# Reading an antibody interface on a DUF3019 domain-containing protein

The surface covered here is a run of exposed strand edge, with greasy and aromatic side chains on one side and a loop rich in charge on the other. It belongs to a DUF3019 domain-containing protein from Spongiibacter, and the binder is an antibody Fv. Everything that follows, structures and outcomes alike, is a prediction model's reading of the interface, not a laboratory finding.

Target sequence: MKAVMATKVLIGCLSVSAWCYGAEPEQCLNWTVETHNSASKASSCAYYMRDKVSTRFLVQNQCESRVSGVFSYTREDAVRPLSVQAFDVEPGEVEEVANPCDEAGDWRIQVSQVSY

Starting design, heavy chain then light chain: VH: QVQLQESGPGLVKPSETLSLTCTVSGGSISNSNYSWGWIRQPPGKGLEWIGSIDGNGSTKYNPSLKSRVTISVDTSKNQFSLKMNSMTAADTAVYYCARREITQFWIGSDLEPKGLDYWGQGTLVTVSS VL: QSALTQPPSVSGAPGQRVAISCTGSSANIGGDYAVHWYQQLPRTAPKLLIYGNSNRASGVPDRFSGSQSGTSASLVITGLQPEDEADYFCQSYDDSLRARVFGTGTKVTVL

Predicted complex (target, then binder):
Amino acid sequence: MKAVMATKVLIGCLSVSAWCYGAEPEQCLNWTVETHNSASKASSCAYYMRDKVSTRFLVQNQCESRVSGVFSYTREDAVRPLSVQAFDVEPGEVEEVANPCDEAGDWRIQVSQVSY
Amino acid sequence: QVQLQESGPGLVKPSETLSLTCTVSGGSISNSNYSWGWIRQPPGKGLEWIGSIDGNGSTKYNPSLKSRVTISVDTSKNQFSLKMNSMTAADTAVYYCARREITQFWIGSDLEPKGLDYWGQGTLVTVSS
Amino acid sequence: QSALTQPPSVSGAPGQRVAISCTGSSANIGGDYAVHWYQQLPRTAPKLLIYGNSNRASGVPDRFSGSQSGTSASLVITGLQPEDEADYFCQSYDDSLRARVFGTGTKVTVL
Repeated sequence: MKAVMATKVLIGCLSVSAWCYGAEPEQCLNWTVETHNSASKASSCAYYMRDKVSTRFLVQNQCESRVSGVFSYTREDAVRPLSVQAFDVEPGEVEEVANPCDEAGDWRIQVSQVSY
Repeated sequence: QVQLQESGPGLVKPSETLSLTCTVSGGSISNSNYSWGWIRQPPGKGLEWIGSIDGNGSTKYNPSLKSRVTISVDTSKNQFSLKMNSMTAADTAVYYCARREITQFWIGSDLEPKGLDYWGQGTLVTVSS
Repeated sequence: QSALTQPPSVSGAPGQRVAISCTGSSANIGGDYAVHWYQQLPRTAPKLLIYGNSNRASGVPDRFSGSQSGTSASLVITGLQPEDEADYFCQSYDDSLRARVFGTGTKVTVL
């Protein structure tokens, strides 16, 4: 199962050509969410946990510069994150930022502090 | 404006299966930012969460009911449904469908859990021999 | 043995302040799971009042406010009006039950 990233960014782009430059760093990151059962080698779940799912979060930096940020996940109903992970990805590279194992893959995700 | 309406039988015999449908208008049930839930209220009593389904078909169930509950979605009719097996008198209640906003992926700050913002009017289901 | 306990009833005269407690545990409110509040007028469906502990839903007057501290939450109604006479339910998630749970409910009576 893959999720498409929803971006909440207020970008000012003036029609004057010379200084309307590319996207903010969060717009050139490509996020992929993979769900694996415990039988998969990509799963963080132990093999015997047949009723658990592994949720693998990947970021690919499609920007021209190195991008850093903070990735966090929590349960749908929680106010605070269960996990907070820093990431720092070179142009063109892919990083696994997290791979939790749980009864369901219904994580709520927040990405913040994204910068060059 | 989103509206939800329950439909189904008002009377179910003991040991039989309850089947209810919630029809959604004014919004798409397949929108991944929402989940759709079933809640019940026995007469004169409080509310009990039964379970939910999101636009991708992913379900959550109250573990106390999970063994006999199935929630499904029919995107072509913009409906989601509840089936509950092995009904008893204790299952007599008003059954509500309701919507909850979920945001699975967010960049930035200020992402708060949401409540059940739209409810159907409810339908009374009586389990009687 | 409800996960979220509320007083069965509270009352006040018009214009007064009433508060409704929602007492939970470390498995729910104390585990930083959000509290939502619903108003249920007689013979109607519940209506969302407060979500995420303290945010008012659209169209809800500012005399309704919510707060959370420790393992408990509170709904406060100031300037009590006759139309506020209803049942009020809190709702959270309980991690030990793996379920969304509603409070026992509070009847507000306007004297």

Numbering runs sequentially along each chain; H: and L: mark the binder's heavy and light chains.

On the target, strand residues 108 to 112 offer backbone for pairing. Nearby lie W31, V33, F57 and F71. The loop from R75 to R80 mixes acids and bases, and E103 and D106 add more negative charge.

In the starting design, the long CDR-H3 does most of the work. H:Q104, H:W106 and H:G108 pair with the target strand through backbone, while H:F105 sits on target W31, I109 and V111. H:K60, H:R100 and L:R100 all form salt bridges with target E76. This is our first working design.

## Trial 1: H:F105M/L:A34W

H:F105M/L:A34W is a poorer predicted binder, so the working design stays as it is. Before the edit, H:F105 packs against target W31, I109 and V111, and L:A34 pairs by backbone with target D77. Afterward the model settles on no reliable placement, so there are no new contacts to compare. Methionine gives up an aromatic ring beside target W31, which may contribute, but the pair can't be separated.

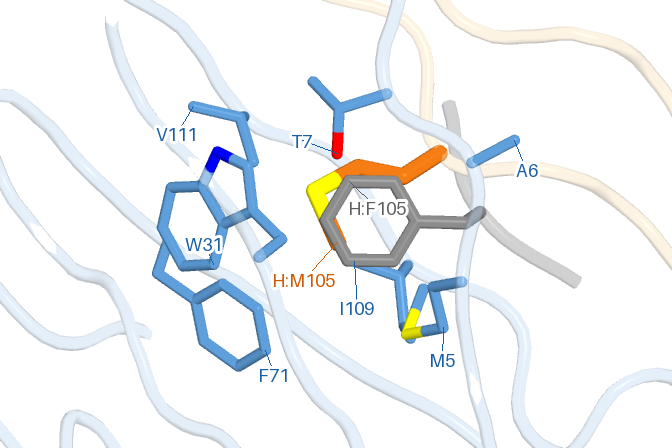
H:F105M near target W31, F71, I109 and V111, with the old side chain in gray, the new one in orange and the target's residues in blue. In every panel, a dashed line is a polar contact in that particular model; the text goes by what most predictions agree on, which may be fewer bonds.

## Trial 2: H:K60R/H:T103S/H:S109V/L:R100K

With H:K60R/H:T103S/H:S109V/L:R100K, predicted affinity decreases, and the working design is kept. H:K60 bridges target E76 and D106, and L:R100 bridges target E76 and D77. H:T103 and H:S109 only graze target R108 and Q110. The edited complex has no dependable pose. Both charged positions keep their positive charge, so lost charge is not an obvious cause, and the contacts leave the result unexplained.

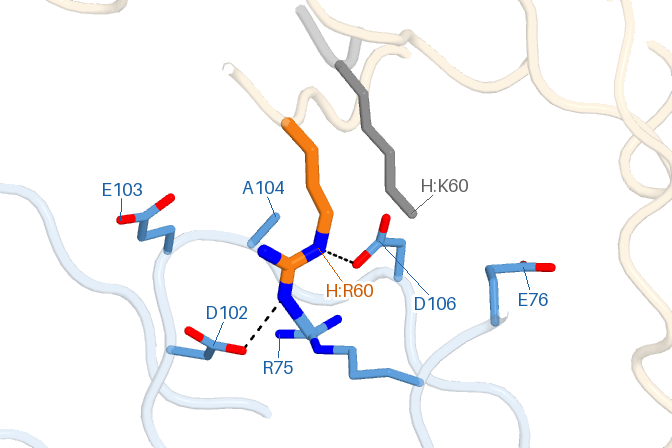
H:K60R near target R75, E76, E103 and D106.

## Trial 3: H:Q104R/H:F105W/H:I107F

H:Q104R/H:F105W/H:I107F is a better predicted binder and becomes the working design. H:R104 keeps the backbone pairing with target I109 and adds a salt bridge with target E76. H:W105 holds the old contacts with target W31, I109 and V111 and extends to V33, F57 and F71. H:F107 leaves target E26 for V111. Nearby, a backbone hydrogen bond to target R108 passes from H:L111 to H:E112.

The larger aromatic surface at 105 plausibly helps, although three edits arrive together and none can claim the gain alone.

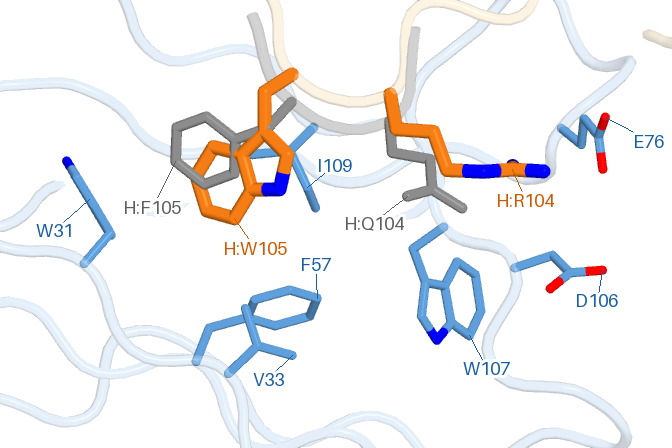
H:F105W and H:Q104R near target W31, V33, F57, E76 and I109.

## Trial 4: H:W106S

H:W106S stands alone, and predicted affinity increases; the serine joins the working design. Both residues make the same backbone pairing with target I109 and V111. The tryptophan side chain had no listed contact of its own, so a likely reading is that its bulk was of little use here. Around it, H:L111 regains its backbone hydrogen bond to target R108 but no longer packs there, and H:E112 loses its own bond to that residue.

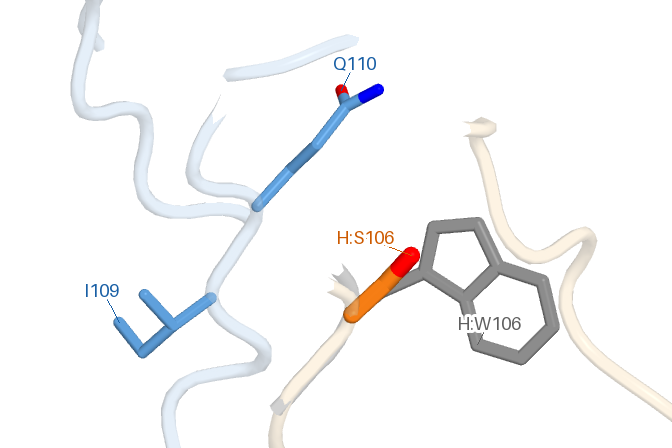
H:W106S near target I109 and Q110.

## Trial 5: H:R104F/H:P113K

For H:R104F/H:P113K, predicted affinity falls sharply, and we return to the working design. There, H:R104 has a salt bridge with target E76, a side-chain hydrogen bond to the backbone of D106, and backbone pairing with I109. H:P113 packs against target D77, A78, V79 and R108. No trustworthy pose emerges for the edited pair. Phenylalanine cannot replace arginine's charge opposite target E76, a probable part of the loss, but H:P113K may matter too.

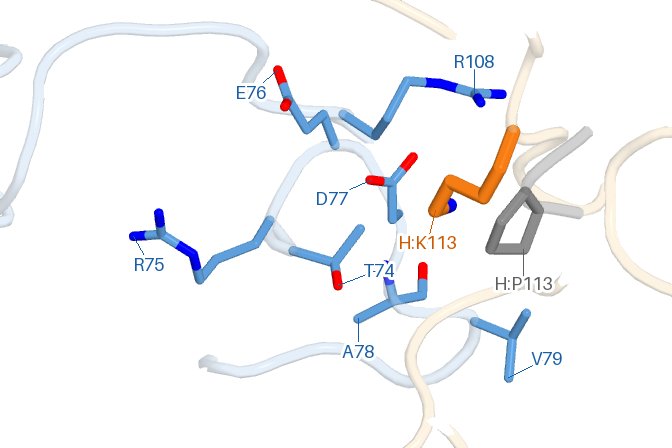
H:P113K near target D77, A78, V79 and R108.

## Trial 6: H:R104K/H:L111F/L:A34G/L:R100F

H:R104K/H:L111F/L:A34G/L:R100F is a far poorer predicted binder, and none of it is carried forward. The contacts at stake are the H:R104 set just described, the H:L111 backbone bond to target R108, the L:A34 backbone pairing with D77, and the L:R100 salt bridges with E76 and D77. The new pose is too uncertain to show which survive. L:R100F removes a positive charge facing two acids, which could hurt, but four simultaneous edits prevent a firm assignment.

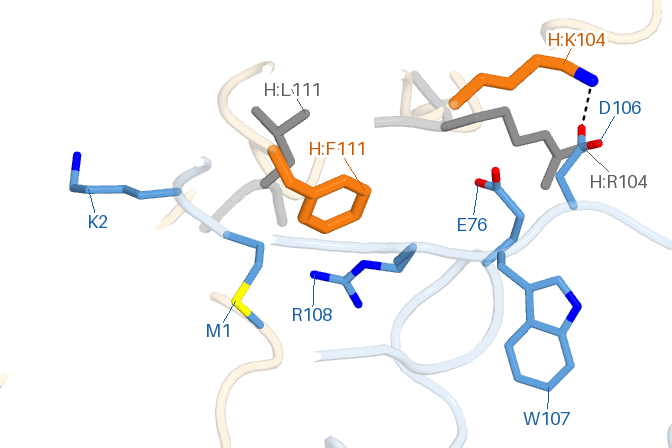
H:R104K and H:L111F near target E76, D106 and R108.

## Trial 7: H:T103Q/H:W105K

Predicted affinity drops heavily with H:T103Q/H:W105K, leaving the working design in place. Residue 103 touches target R108 only lightly before and after. At 105 the change is stark: tryptophan covers target W31, V33, F57, F71, I109 and V111, whereas lysine keeps only I109. H:R104 also exchanges its hydrogen bond to the D106 backbone for a salt bridge with D106. A charged, flexible side chain probably suits this aromatic patch badly.

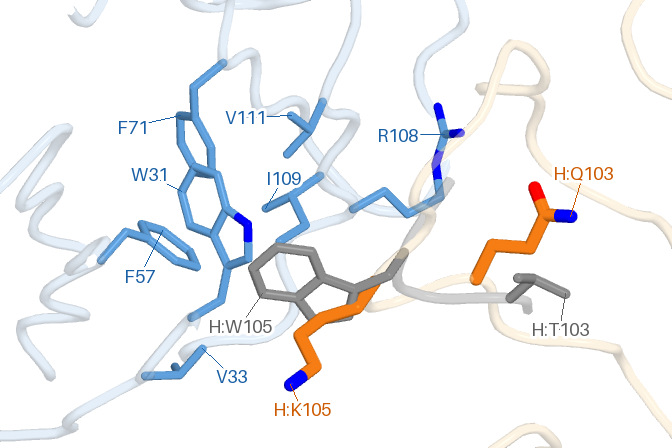
H:W105K and H:T103Q near target W31, F57, F71, R108 and V111.

## Trial 8: H:R104I/L:N53I

H:R104I/L:N53I is a much poorer predicted binder; the working design keeps its arginine and asparagine. H:I104 preserves the backbone pairing with target I109 but loses the salt bridge with E76 and both side-chain contacts with D106. L:53 barely meets target V79 in either form. Elsewhere, H:K60 comes close to the like charge of target R75, and H:G108 loses its backbone bond to Q110. The likeliest reason is that isoleucine has no charge to offer the acids, though L:N53I is not excluded.

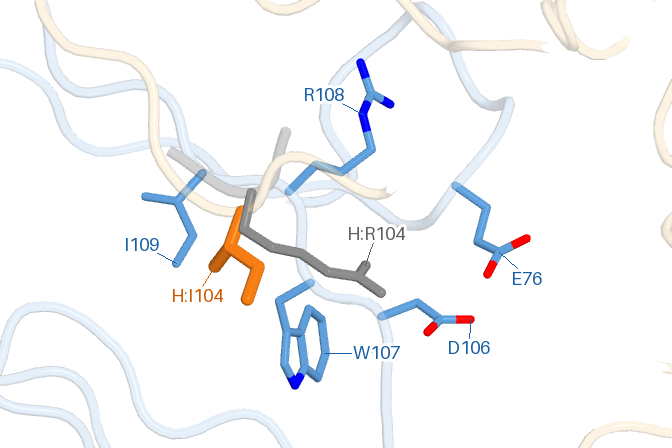
H:R104I near target E76, D106 and I109.

## Trial 9: H:K60R/H:G108S

Under H:K60R/H:G108S, predicted affinity decreases, and neither edit enters the working design. H:R60 still bridges target E76 and D106, but its packing on D106 is gone. H:S108 keeps its backbone bond to target Q110 and loses the backbone pairing with V111. H:L111 gains packing on target R108. Serine's added side chain may disturb the pairing that glycine permits, but the two edits are not separated.

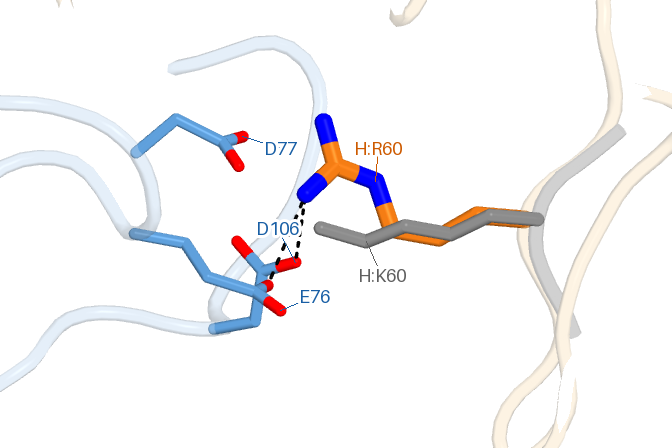
H:K60R near target E76, D77 and D106.

## Trial 10: H:S106N/H:F107I/H:P113D

H:S106N/H:F107I/H:P113D proves a far poorer predicted binder, and the working design stands. In it, H:S106 pairs by backbone with target I109 and V111, H:F107 packs on W31 and V111, and H:P113 lies against D77, A78, V79 and R108. The edited version yields no settled pose. Replacing nonpolar proline with a charged residue may weaken the packing at 113, but the blame could be shared among all three.

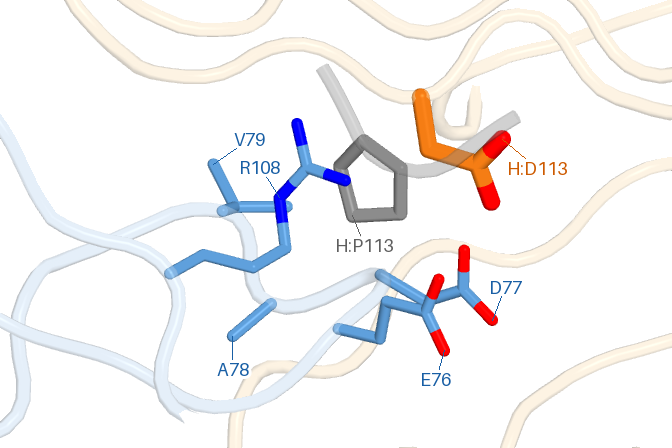
H:P113D near target D77, A78, V79 and R108.

## Trial 11: H:T103K/L:D32M

H:T103K/L:D32M raises predicted affinity and becomes the working design. H:K103, like the threonine, only brushes target R108. L:D32 had a salt bridge with target R80; L:M32 gives that up, packs on A78, R80 and L82, and keeps the backbone pairing with V79. In CDR-H3, H:S106 and H:L111 now pack on target Q110, while backbone bonds from H:G108 to Q110 and from H:L111 to R108 disappear.

Methionine's nonpolar side chain seems a good match for target A78 and L82, with the caveat that H:T103K came along.

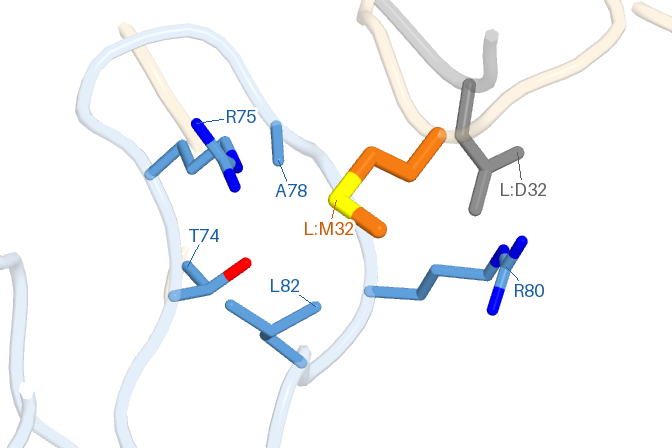
L:D32M near target A78, R80 and L82.

## Trial 12: H:D54N/H:L111E/H:E112G/L:S54T

H:D54N/H:L111E/H:E112G/L:S54T is a better predicted binder, and all four edits enter the working design. Their direct contacts are modest. H:N54 lightly touches target E76, where aspartate had no steady contact. H:E111 gives up leucine's packing on T74, R108, I109 and Q110. H:G112 still grazes R108, and L:T54 remains clear of the target.

Elsewhere, H:I102 and H:R104 pack on target E76, and H:G108 regains its backbone bond to Q110. Removing a negative charge near E76 may help, but these contacts do not settle which edit matters.

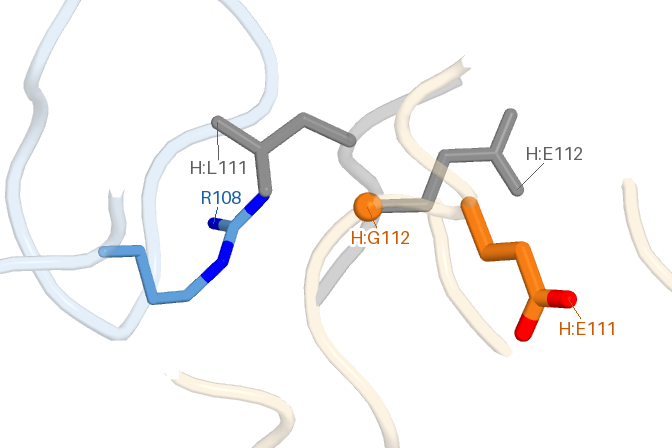
H:L111E and H:E112G near target R108, with the old binder laid onto the new pose.

## Trial 13: H:S109G/L:Y33A

H:S109G/L:Y33A sharply lowers predicted affinity, so the working design is unchanged. Residue 109 touches target Q110 only slightly either way. L:Y33 packs on target R75, D77 and A78; alanine loses R75 and barely reaches the other two. H:R100 also loses its hydrogen bond to the E76 backbone and its salt bridge with D77. Alanine is probably too small to fill tyrosine's place, although H:S109G is part of the same result.

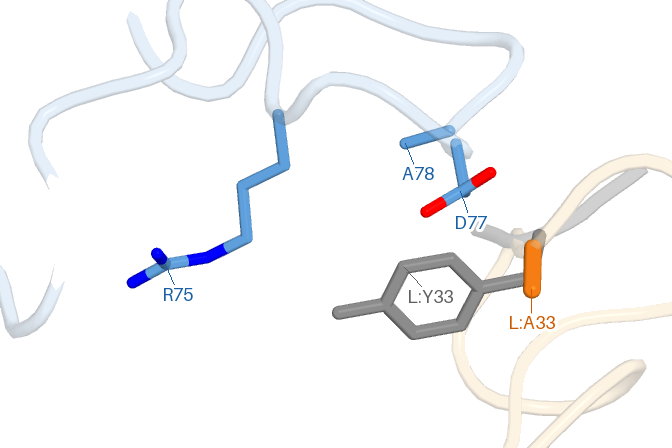
L:Y33A near target R75, D77 and A78.

## Trial 14: H:W105I

H:W105I, a single edit, makes a far poorer predicted binder, and tryptophan remains. It had been packing on target V9, W31, F57, F71, I109 and V111; isoleucine retains only I109. The disturbance spreads: H:R104 loses its salt bridge with target E76, and H:F107 picks up contact with E26. Isoleucine is greasy but smaller and not aromatic, which plausibly explains why it cannot cover the patch.

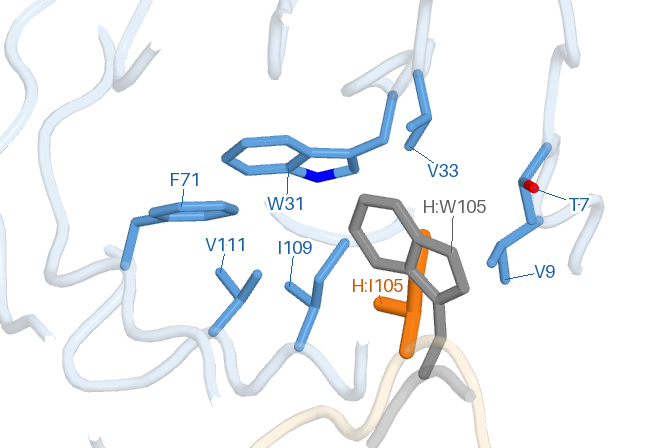
H:W105I near target V9, W31, F71, I109 and V111.

## Trial 15: H:R104F/H:W105F

H:R104F/H:W105F costs a great deal of predicted affinity, and the working design holds. H:F104 keeps only the backbone pairing with target I109, losing every contact with E76 and D106. H:F105 still packs on W31, I109 and V111 but no longer reaches V9, F57 or F71. The loss of charge at 104 is a reasonable suspect; the smaller ring at 105 may add to it.

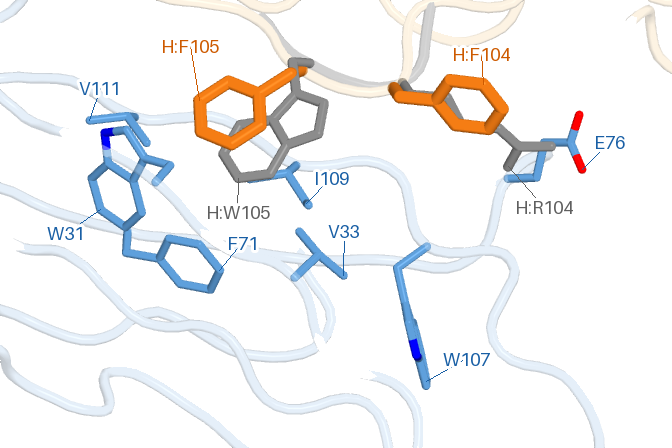
H:W105F and H:R104F near target W31, F71, E76, I109 and V111.

## Trial 16: H:F107I/L:M32D

H:F107I/L:M32D restores the starting residue at both positions and is a poorer predicted binder; the working design stays put. H:I107 leaves target I11 and V111 for E26. L:D32 regains the salt bridge with R80 but loses packing on A78 and L82. H:R100 also loses its contacts with the E76 backbone and D77. Lost nonpolar packing may outweigh the recovered charge pair, though the two edits' shares remain unknown.

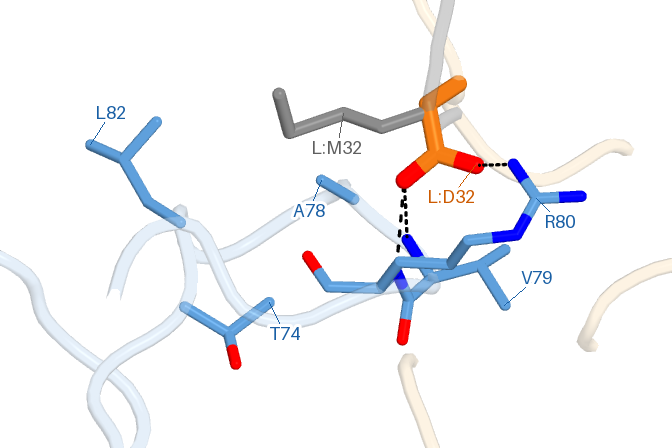
L:M32D near target A78, V79, R80 and L82.

## The design that remains

The overall best is the design formed in trial 12. It is a far better predicted binder than the start, and its modelled interface is confident.

Final design, heavy chain then light chain: VH: QVQLQESGPGLVKPSETLSLTCTVSGGSISNSNYSWGWIRQPPGKGLEWIGSINGNGSTKYNPSLKSRVTISVDTSKNQFSLKMNSMTAADTAVYYCARREIKRWSFGSDEGPKGLDYWGQGTLVTVSS VL: QSALTQPPSVSGAPGQRVAISCTGSSANIGGMYAVHWYQQLPRTAPKLLIYGNTNRASGVPDRFSGSQSGTSASLVITGLQPEDEADYFCQSYDDSLRARVFGTGTKVTVL

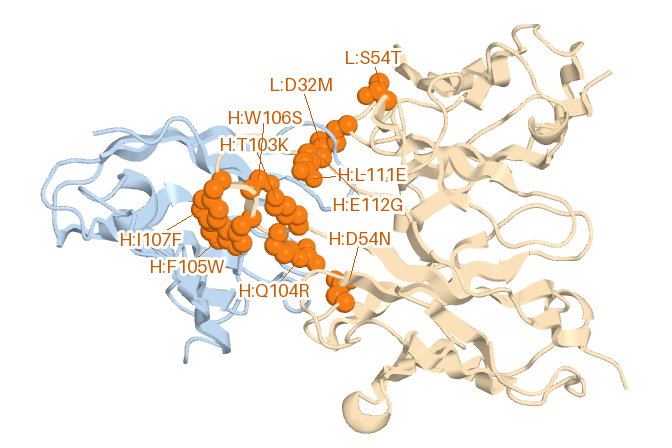
The whole final complex, with the target pale blue, the binder pale orange, and side chains that differ from the start as orange spheres.

## What this target wants from a binder

The predictions favor a broad aromatic at H:105, above all tryptophan, over target W31, F57, F71 and V111. Isoleucine fails there on its own, and lysine fails beside a nearly silent partner edit. At H:104 they favor arginine, facing target E76 and D106. Isoleucine and phenylalanine do poorly there in combinations; lysine's single appearance is too entangled to judge.

From H:104 to H:108, backbone pairing with the target strand matters alongside the side chains. Serine beats tryptophan at H:106 in a clean comparison. Glycine at H:108 and phenylalanine at H:107 look preferable, with less certainty.

On the light chain, the predictions lean toward methionine at L:32, near target A78 and L82, and tyrosine at L:33, near R75 and D77. Positive charge at H:60, H:100 and L:100 suits the target's acids, though H:100 was never varied, and arginine at H:60 brought no gain in either combination. Proline at H:113 is worth keeping, since both charged replacements sit in failed combinations.

What to avoid is a small or charged side chain over the aromatic patch, or an uncharged one at H:104. A new salt bridge is also no guarantee: L:D32 regains one with target R80 in a design that still ranks lower.